Biochemist: The target is an ORC1/DEAH AAA+ ATPase domain-containing protein from Planctomycetota.

Target sequence: MPLRHWNLSHAPFSGSLEPSAFFMAPPQDEALARLEWLDQEHQRLGIVVAPSGFGKSHLCSKLVRKLSGMGAEVAMVSLRGVGEGDWIELLLDRLPLDAESREEPLRPWQKLENRLRENMLMDRTTALLFDDLDCAPPDALAGIERLVASAEPRFGRTLVVATTSRERLASLPRSLLERAALRIELAAWSYQDVADYLTWATTRLGGSPNIFSESATETLARLSDGIPRLVLQIAQMALVAAAGDRLKSIDAATIERSWRELVPDYTTTGRSRCHSDENQKRVTDAPKTRLESLHEGAPRMRVVRRLWA

Starting minibinder: MEFDEEDVKRLLARLVKRNGGHLTDAQIERIARYFVENFKPPPGLSNEEKELYYKAHIMKFLRRQRR

Predicted structure:
Amino acid sequence: MPLRHWNLSHAPFSGSLEPSAFFMAPPQDEALARLEWLDQEHQRLGIVVAPSGFGKSHLCSKLVRKLSGMGAEVAMVSLRGVGEGDWIELLLDRLPLDAESREEPLRPWQKLENRLRENMLMDRTTALLFDDLDCAPPDALAGIERLVASAEPRFGRTLVVATTSRERLASLPRSLLERAALRIELAAWSYQDVADYLTWATTRLGGSPNIFSESATETLARLSDGIPRLVLQIAQMALVAAAGDRLKSIDAATIERSWRELVPDYTTTGRSRCHSDENQKRVTDAPKTRLESLHEGAPRMRVVRRLWA
Amino acid sequence: MEFDEEDVKRLLARLVKRNGGHLTDAQIERIARYFVENFKPPPGLSNEEKELYYKAHIMKFLRRQRR
Repeated sequence: MPLRHWNLSHAPFSGSLEPSAFFMAPPQDEALARLEWLDQEHQRLGIVVAPSGFGKSHLCSKLVRKLSGMGAEVAMVSLRGVGEGDWIELLLDRLPLDAESREEPLRPWQKLENRLRENMLMDRTTALLFDDLDCAPPDALAGIERLVASAEPRFGRTLVVATTSRERLASLPRSLLERAALRIELAAWSYQDVADYLTWATTRLGGSPNIFSESATETLARLSDGIPRLVLQIAQMALVAAAGDRLKSIDAATIERSWRELVPDYTTTGRSRCHSDENQKRVTDAPKTRLESLHEGAPRMRVVRRLWA
Repeated sequence: MEFDEEDVKRLLARLVKRNGGHLTDAQIERIARYFVENFKPPPGLSNEEKELYYKAHIMKFLRRQRR
């Protein structure tokens, strides 16, 4: 059993969205602080941009807790898999409306506007978090743009925070993107971030800080390209494999084998920092493409402020 | 004399205080103006009846803020 072998009370790499189970590397801490600024300055829109696997959903989970602690009324919806017409009902379900308000014979948009107005009257922020905006159906995009663009007083304390992938950023309406007070681009984890994550994940659950050897950590950081989801996935597989081999610590060879099993035919997307295009992965004679990273050379967190109000 | 925005402000302030809350002067003015502009009593009501009309709406609003 992997947990017994490593003296762990629980699985350390579960991928849980519970905020207490999510590691906050410096890029995520910095992004969280900047997103809190949006509420403090009564801004209307902030956009978080990152490739898949960079922890956008976990950042949103932390932001929900933080904004709520600052006095905001917060509703979060994921737009992945949401059909036309459904987004606003999902949003209303997550707002703290009493039964009387929910039963009013009003259209969903009117119920939303009434709550936004009530919160504005009370100097309370309504924070609406939309995860996976790049998956939104057209009616959700139109509604979100209306929330952000309207000059009507009822929207004066409405904050929208949305996440999107870098790959699909250009597919979003330009008019919406231009209204963002902040556009935050999440950076990949550094070697030190990966090392800190592994130590945090294992020691908080009773494990030795030495479960991953230094060479294993270096190899993991390199093979993952600092992509948080890939770090988690490789680490989980290595934890199981090394326990099965009865190893006392995880070595670089175990990390490399685990990586090969996870991405035998998917060696091209968002991994390596691209040390060389000739660095082809061994996939049973299949040709391999080079490794490219959109965040290579970028700052650890990128903030874009609009030039106009 | 018409039951006006000042009367609604005084009513709102009293109800907030009686229910253990606190609103700033700016909030009271903003909220009272909202009620005067968006809730019109039926014609023919006395000032006492207009007060009851606004009290019902204000108490509904205040109850919704208690989460």

All structures and binding effects here are computed, not measured.

The first round is R30->L/I31->Y/F61->W/Q65->L. Binder R30 and I31 touch target L121, with R30 also pairing with target D123, while binder F61 and Q65 rest on target M122. Does this variant bind less well than the start?

Structural biologist: Yes, it is predicted to bind far less well, and it has no reliable placement. Losing polar contacts while adding bulk may be responsible. The start remains our template, the best design so far.

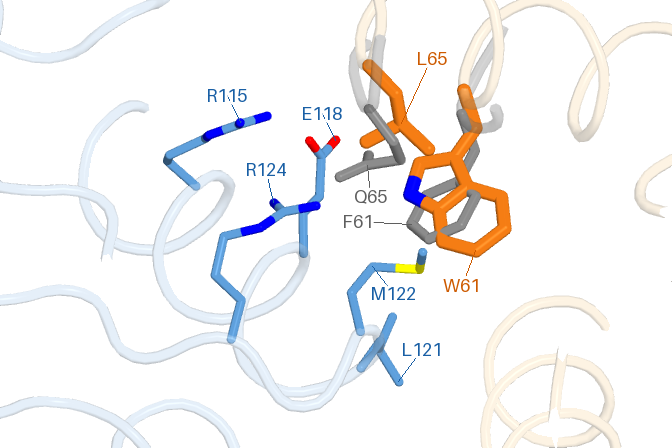
F61->W/Q65->L overlaid near target E118, M122 and R124, with old side chains gray, new ones orange and target residues blue. Each close-up shows one of several predicted models, with close polar atoms joined by dashes; the discussion ignores those that don't recur across predictions.

Biochemist: Next is R30->A/F61->I/R63->F/Q65->E. Binder R63 forms a salt bridge with target E100, and binder Q65 hydrogen-bonds to target R124. Does this reduce binding?

Structural biologist: Yes, predicted binding falls sharply. Removing two arginines that pair with target acids is a plausible cause, though neither is tested alone.

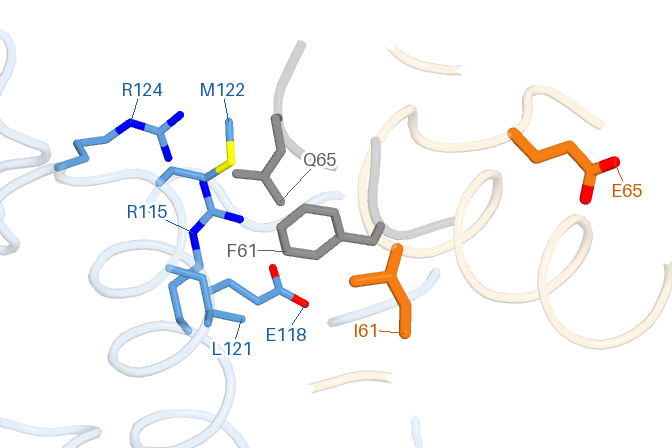
Q65->E/F61->I overlaid near target E118, M122 and R124.

Biochemist: Binder I31, in helix 2, lies against target L121. How does I31->L change affinity?

Structural biologist: It probably lowers it greatly, with no dependable complex predicted. Leucine is just as large and also hydrophobic, so the branching of the side chain seems to matter.

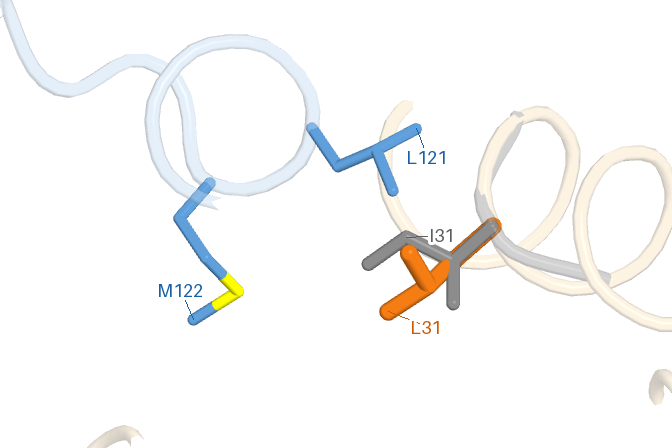
I31->L overlaid near target L121 and M122.

Biochemist: Binder R64, in helix 3, pairs with target E104 and E118 and hydrogen-bonds to target S101. Assess whether R64->K damages binding.

Structural biologist: It does; modelled binding suffers badly. Charge alone appears insufficient, perhaps because lysine cannot engage several partners as arginine's broad guanidinium group can.

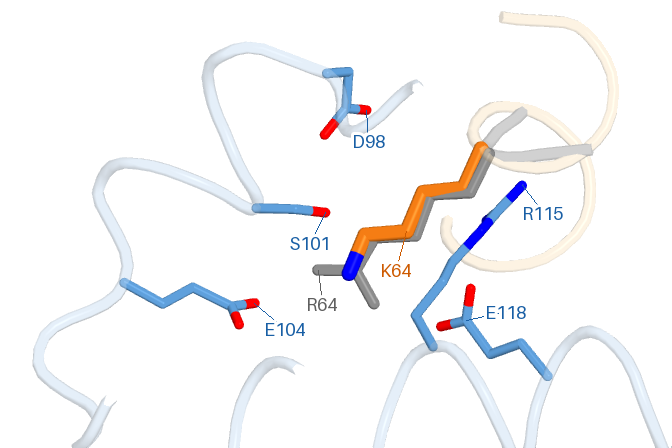
R64->K overlaid near target S101, E104 and E118.

Biochemist: Binder Q27 hydrogen-bonds to target M122 and D123, binder K60 pairs with target E100 and E104, and binder A56 has no lasting contact. Could Q27->H/A56->S/K60->E/Q65->K give a tighter hold?

Structural biologist: No, the expected hold is much looser. Repulsion may contribute: in the template's arrangement, the new glutamate would face target acids and the new lysine target R124.

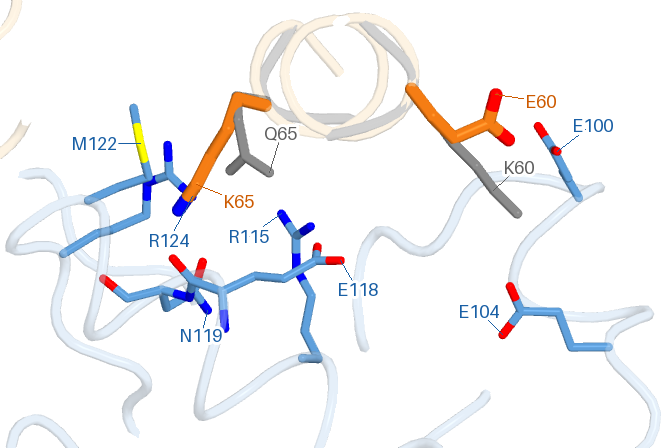
K60->E/Q65->K overlaid near target E100, E104 and R124.

Biochemist: Binder L23, in a loop, touches target M122, and binder Y34 lies against target R117 and L121. Does L23->I/R30->K/Y34->H/F61->W bind less well than the template?

Structural biologist: Yes, far less well in the prediction. These fairly conservative changes all reshape the surface around target L121 and M122, which may demand a close fit.

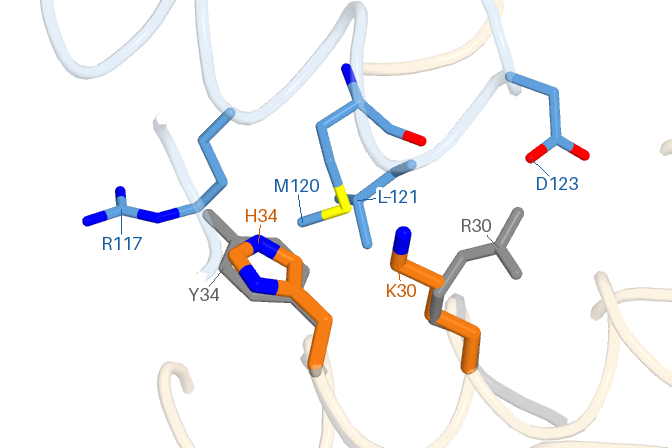
R30->K/Y34->H overlaid near target R117, L121 and D123.

Biochemist: L23->I/R30->A/Y34->L/F61->L alters the same residues around target L121 and M122. Does it reduce binding?

Structural biologist: Yes, computed binding drops steeply. Giving up two aromatic rings and a salt bridge probably leaves that patch poorly gripped.

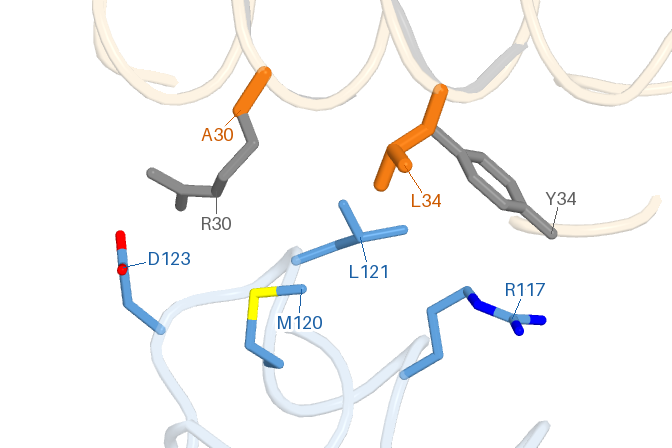
R30->A/Y34->L overlaid near target R117, L121 and D123.

Biochemist: The binder's terminal R67 touches target P96 and sits near the like-charged target R115. How does Y34->W/R63->N/R64->Y/R67->Y change affinity?

Structural biologist: It is predicted to lower it greatly. Any relief from repulsion may be outweighed by losing the salt bridges of binder R63 and R64.

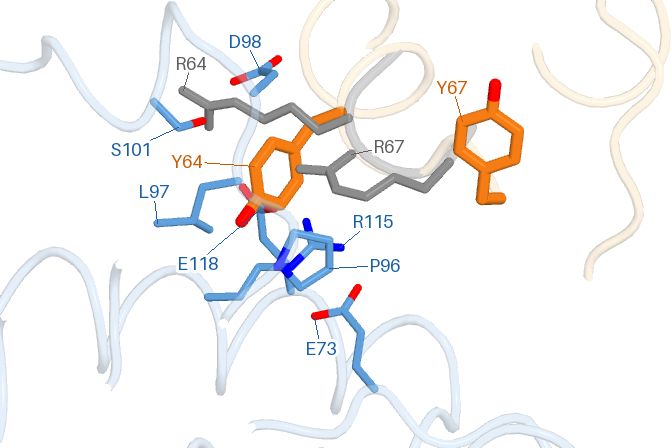
R64->Y/R67->Y overlaid near target P96, R115 and E118.

Biochemist: Binder Q27 hydrogen-bonds to target D123 and the backbone of target M122. Assess whether Q27->H alone damages binding.

Structural biologist: It does; predicted binding suffers severely, and the binder's placement becomes uncertain. Histidine can form hydrogen bonds, but its ring probably cannot reproduce the reach and geometry of glutamine's amide.

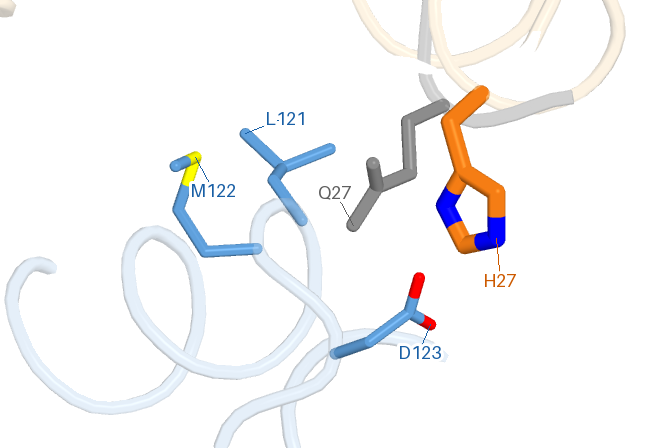
Q27->H overlaid near target L121, M122 and D123.

Biochemist: Could R64->E, replacing the arginine paired with target E104 and E118, give a tighter hold?

Structural biologist: No, the modelled hold is far looser. Reversing the charge likely turns attraction into repulsion, besides removing the arginine shape that lysine also lacks.

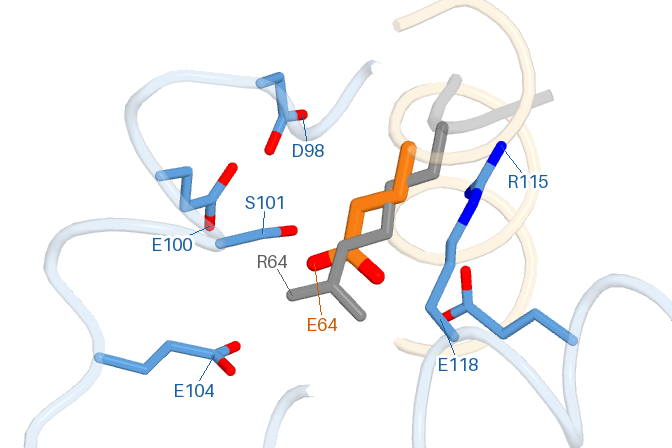
R64->E overlaid near target S101, E104 and E118.

Biochemist: Now R14->K/V16->A/K60->R/Q65->M. Binder R14 and V16, in helix 1, have no persistent target contacts. Binder K60 pairs with target E100 and E104, and binder Q65 meets target M122 and R124. Does this variant bind less well?

Structural biologist: No, it is predicted to bind better and becomes the template. Binder M65 lies against target E118, N119 and M122, and its backbone hydrogen-bonds to target R124. Binder R60 keeps only the target E100 pairing, while binder R67 gains contacts with target R124 and the G71 backbone. The helix 1 positions still make no lasting contact. Methionine's broader packing may explain the gain, but the four changes cannot be separated.

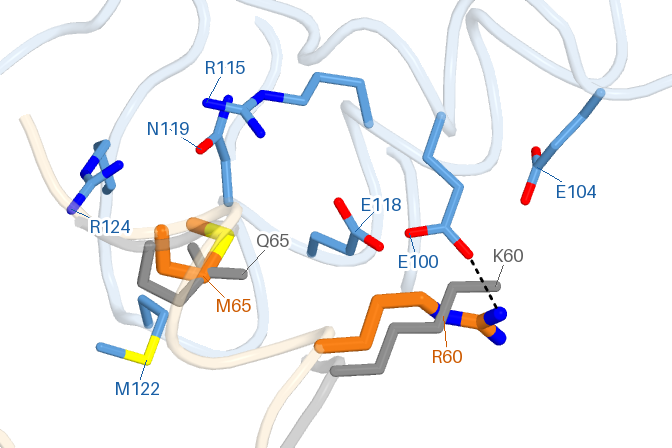
Q65->M/K60->R with target E100, E118, N119, M122 and R124.

Biochemist: On this template, Q27->N/R30->M/Y34->H/M65->L alters that methionine and the helix 2 contacts with target R117 and L121 through D123. Does it reduce binding?

Structural biologist: Yes, the predicted loss is large. A shorter amide at binder position 27 and an uncharged residue at 30 could undo the polar contacts with target D123.

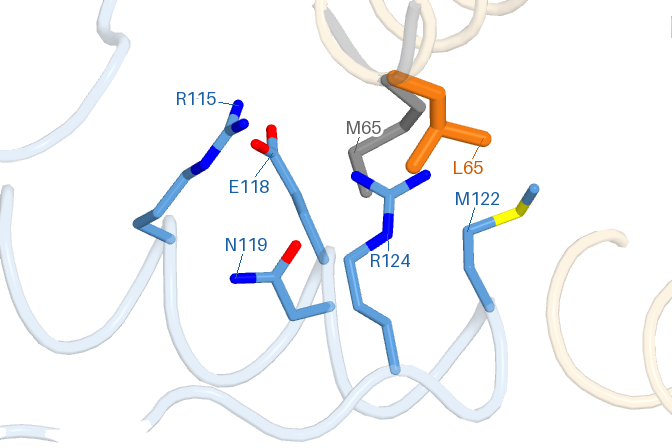
M65->L overlaid near target E118, N119 and M122.

Biochemist: How does R30->F/R64->G/M65->I/R67->W change affinity? The three arginines contact target D123, E118 and G71 respectively, and the methionine touches target M122.

Structural biologist: It probably lowers it substantially, as no convincing complex is predicted. The arginines' salt bridges are no longer possible, and glycine may also destabilize helix 3.

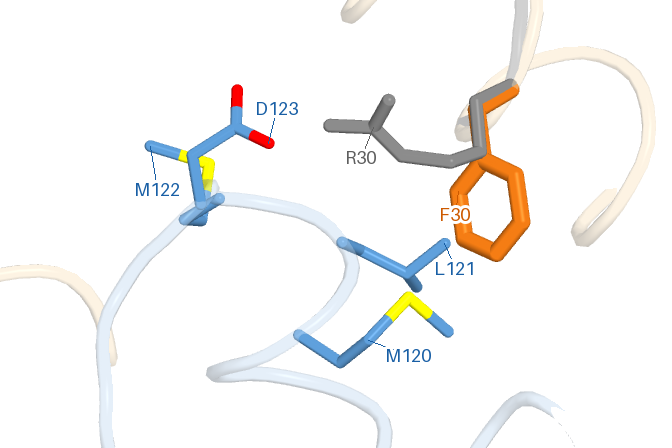
R30->F overlaid near target L121 and D123.

Biochemist: Binder A56, in helix 3, makes no sustained contact with the target. Assess whether A56->E damages binding.

Structural biologist: It doesn't; predicted binding improves, and the change joins the template. Binder E56 has no regular target partner either, so its contacts don't explain the gain. An indirect effect is conceivable, since a glutamate one turn from binder R60 could steady the helix.

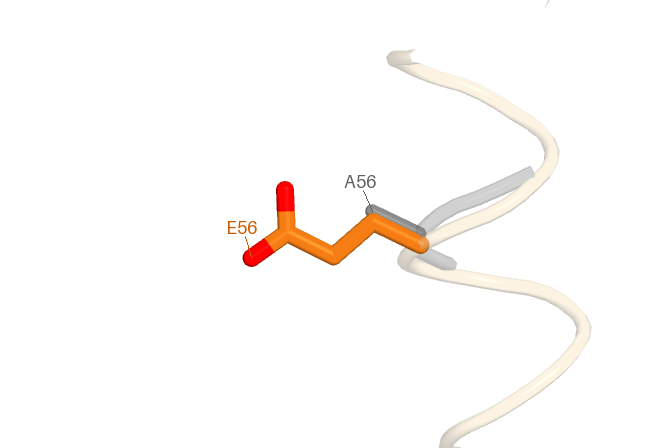
A56->E on the binder, with no target residue close enough to draw.

Biochemist: Binder R64 now touches target D98 and still pairs with target E118, while binder L23, Q27 and Y34 flank target L121 and M122. Could L23->F/Q27->G/Y34->R/R64->T tighten the hold?

Structural biologist: No, the computed hold is much looser. It removes binder Q27 and R64, both sensitive to single changes, and may put a positive charge beside target R117.

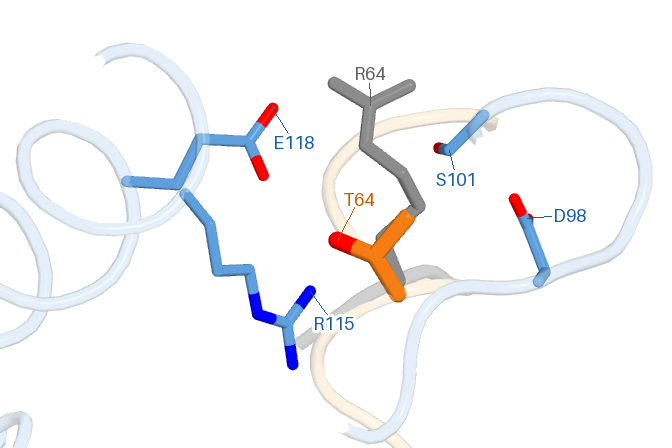
R64->T overlaid near target D98, R115 and E118.

Biochemist: Binder R60 pairs with target E100, and binder R67 now only grazes target P96. Does Q27->M/R60->F/R64->H/R67->K bind less well than the template?

Structural biologist: Yes, it is expected to bind far less well. The likely cost is losing the glutamine's hydrogen bonds along with the salt bridges to target E100 and E118.

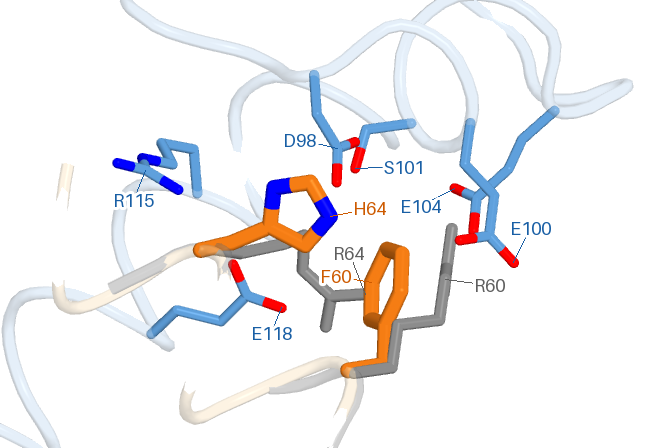
R64->H/R60->F overlaid near target D98, E100 and E118.

Biochemist: L23->K/Y34->F/R64->I/R67->W replaces residues touching target M122, L121, E118 and P96 respectively. Does it reduce binding?

Structural biologist: Yes, modelled binding falls heavily. Losing binder R64 may be enough, and lysine is probably a poor partner for the hydrophobic target M122.

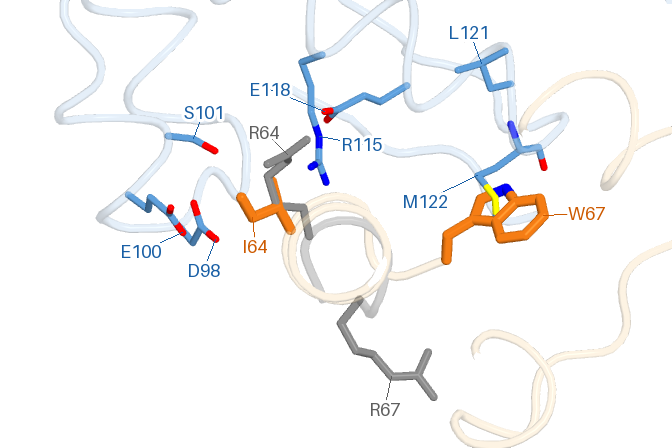
R64->I/R67->W overlaid near target D98, R115 and E118.

Biochemist: Which design is best overall?

Structural biologist: The one carrying R14->K/V16->A/A56->E/K60->R/Q65->M. It is predicted to bind far better than the start, with a confidently modelled interface.

Final sequence: MEFDEEDVKRLLAKLAKRNGGHLTDAQIERIARYFVENFKPPPGLSNEEKELYYKEHIMRFLRRMRR

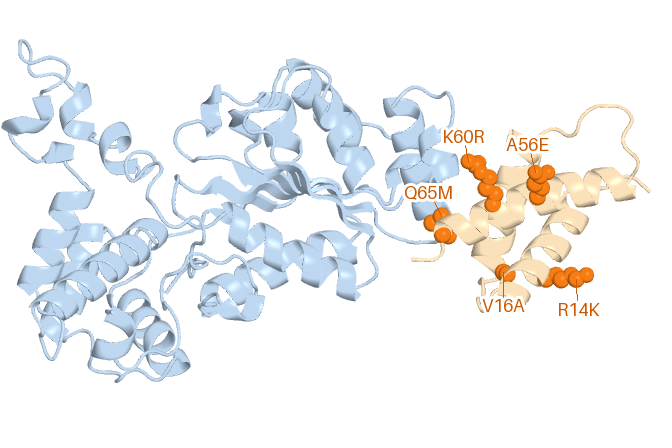
The final complex, with the target pale blue, the binder pale orange and side chains that differ from the start as orange spheres.

Biochemist: What does this target want from a binder?

Structural biologist: The predictions favor a close hydrophobic fit around target L121 and M122, supplied by binder L23, I31, Y34, F61 and M65. Polar contacts border that patch: binder Q27 and R30 engage target D123 and the nearby backbone, while binder R60 and R64 pair with target E100 and E118 respectively.

Single changes give the clearest support for glutamine at binder position 27, isoleucine at 31, arginine at 64 and, outside the contact surface, glutamate at 56. The other preferences are less certain because they rest on grouped changes. The predictions argue against placing acids opposite the target's acids, trading salt bridges for hydrophobic bulk, and assuming that a similar side chain will fit equally well.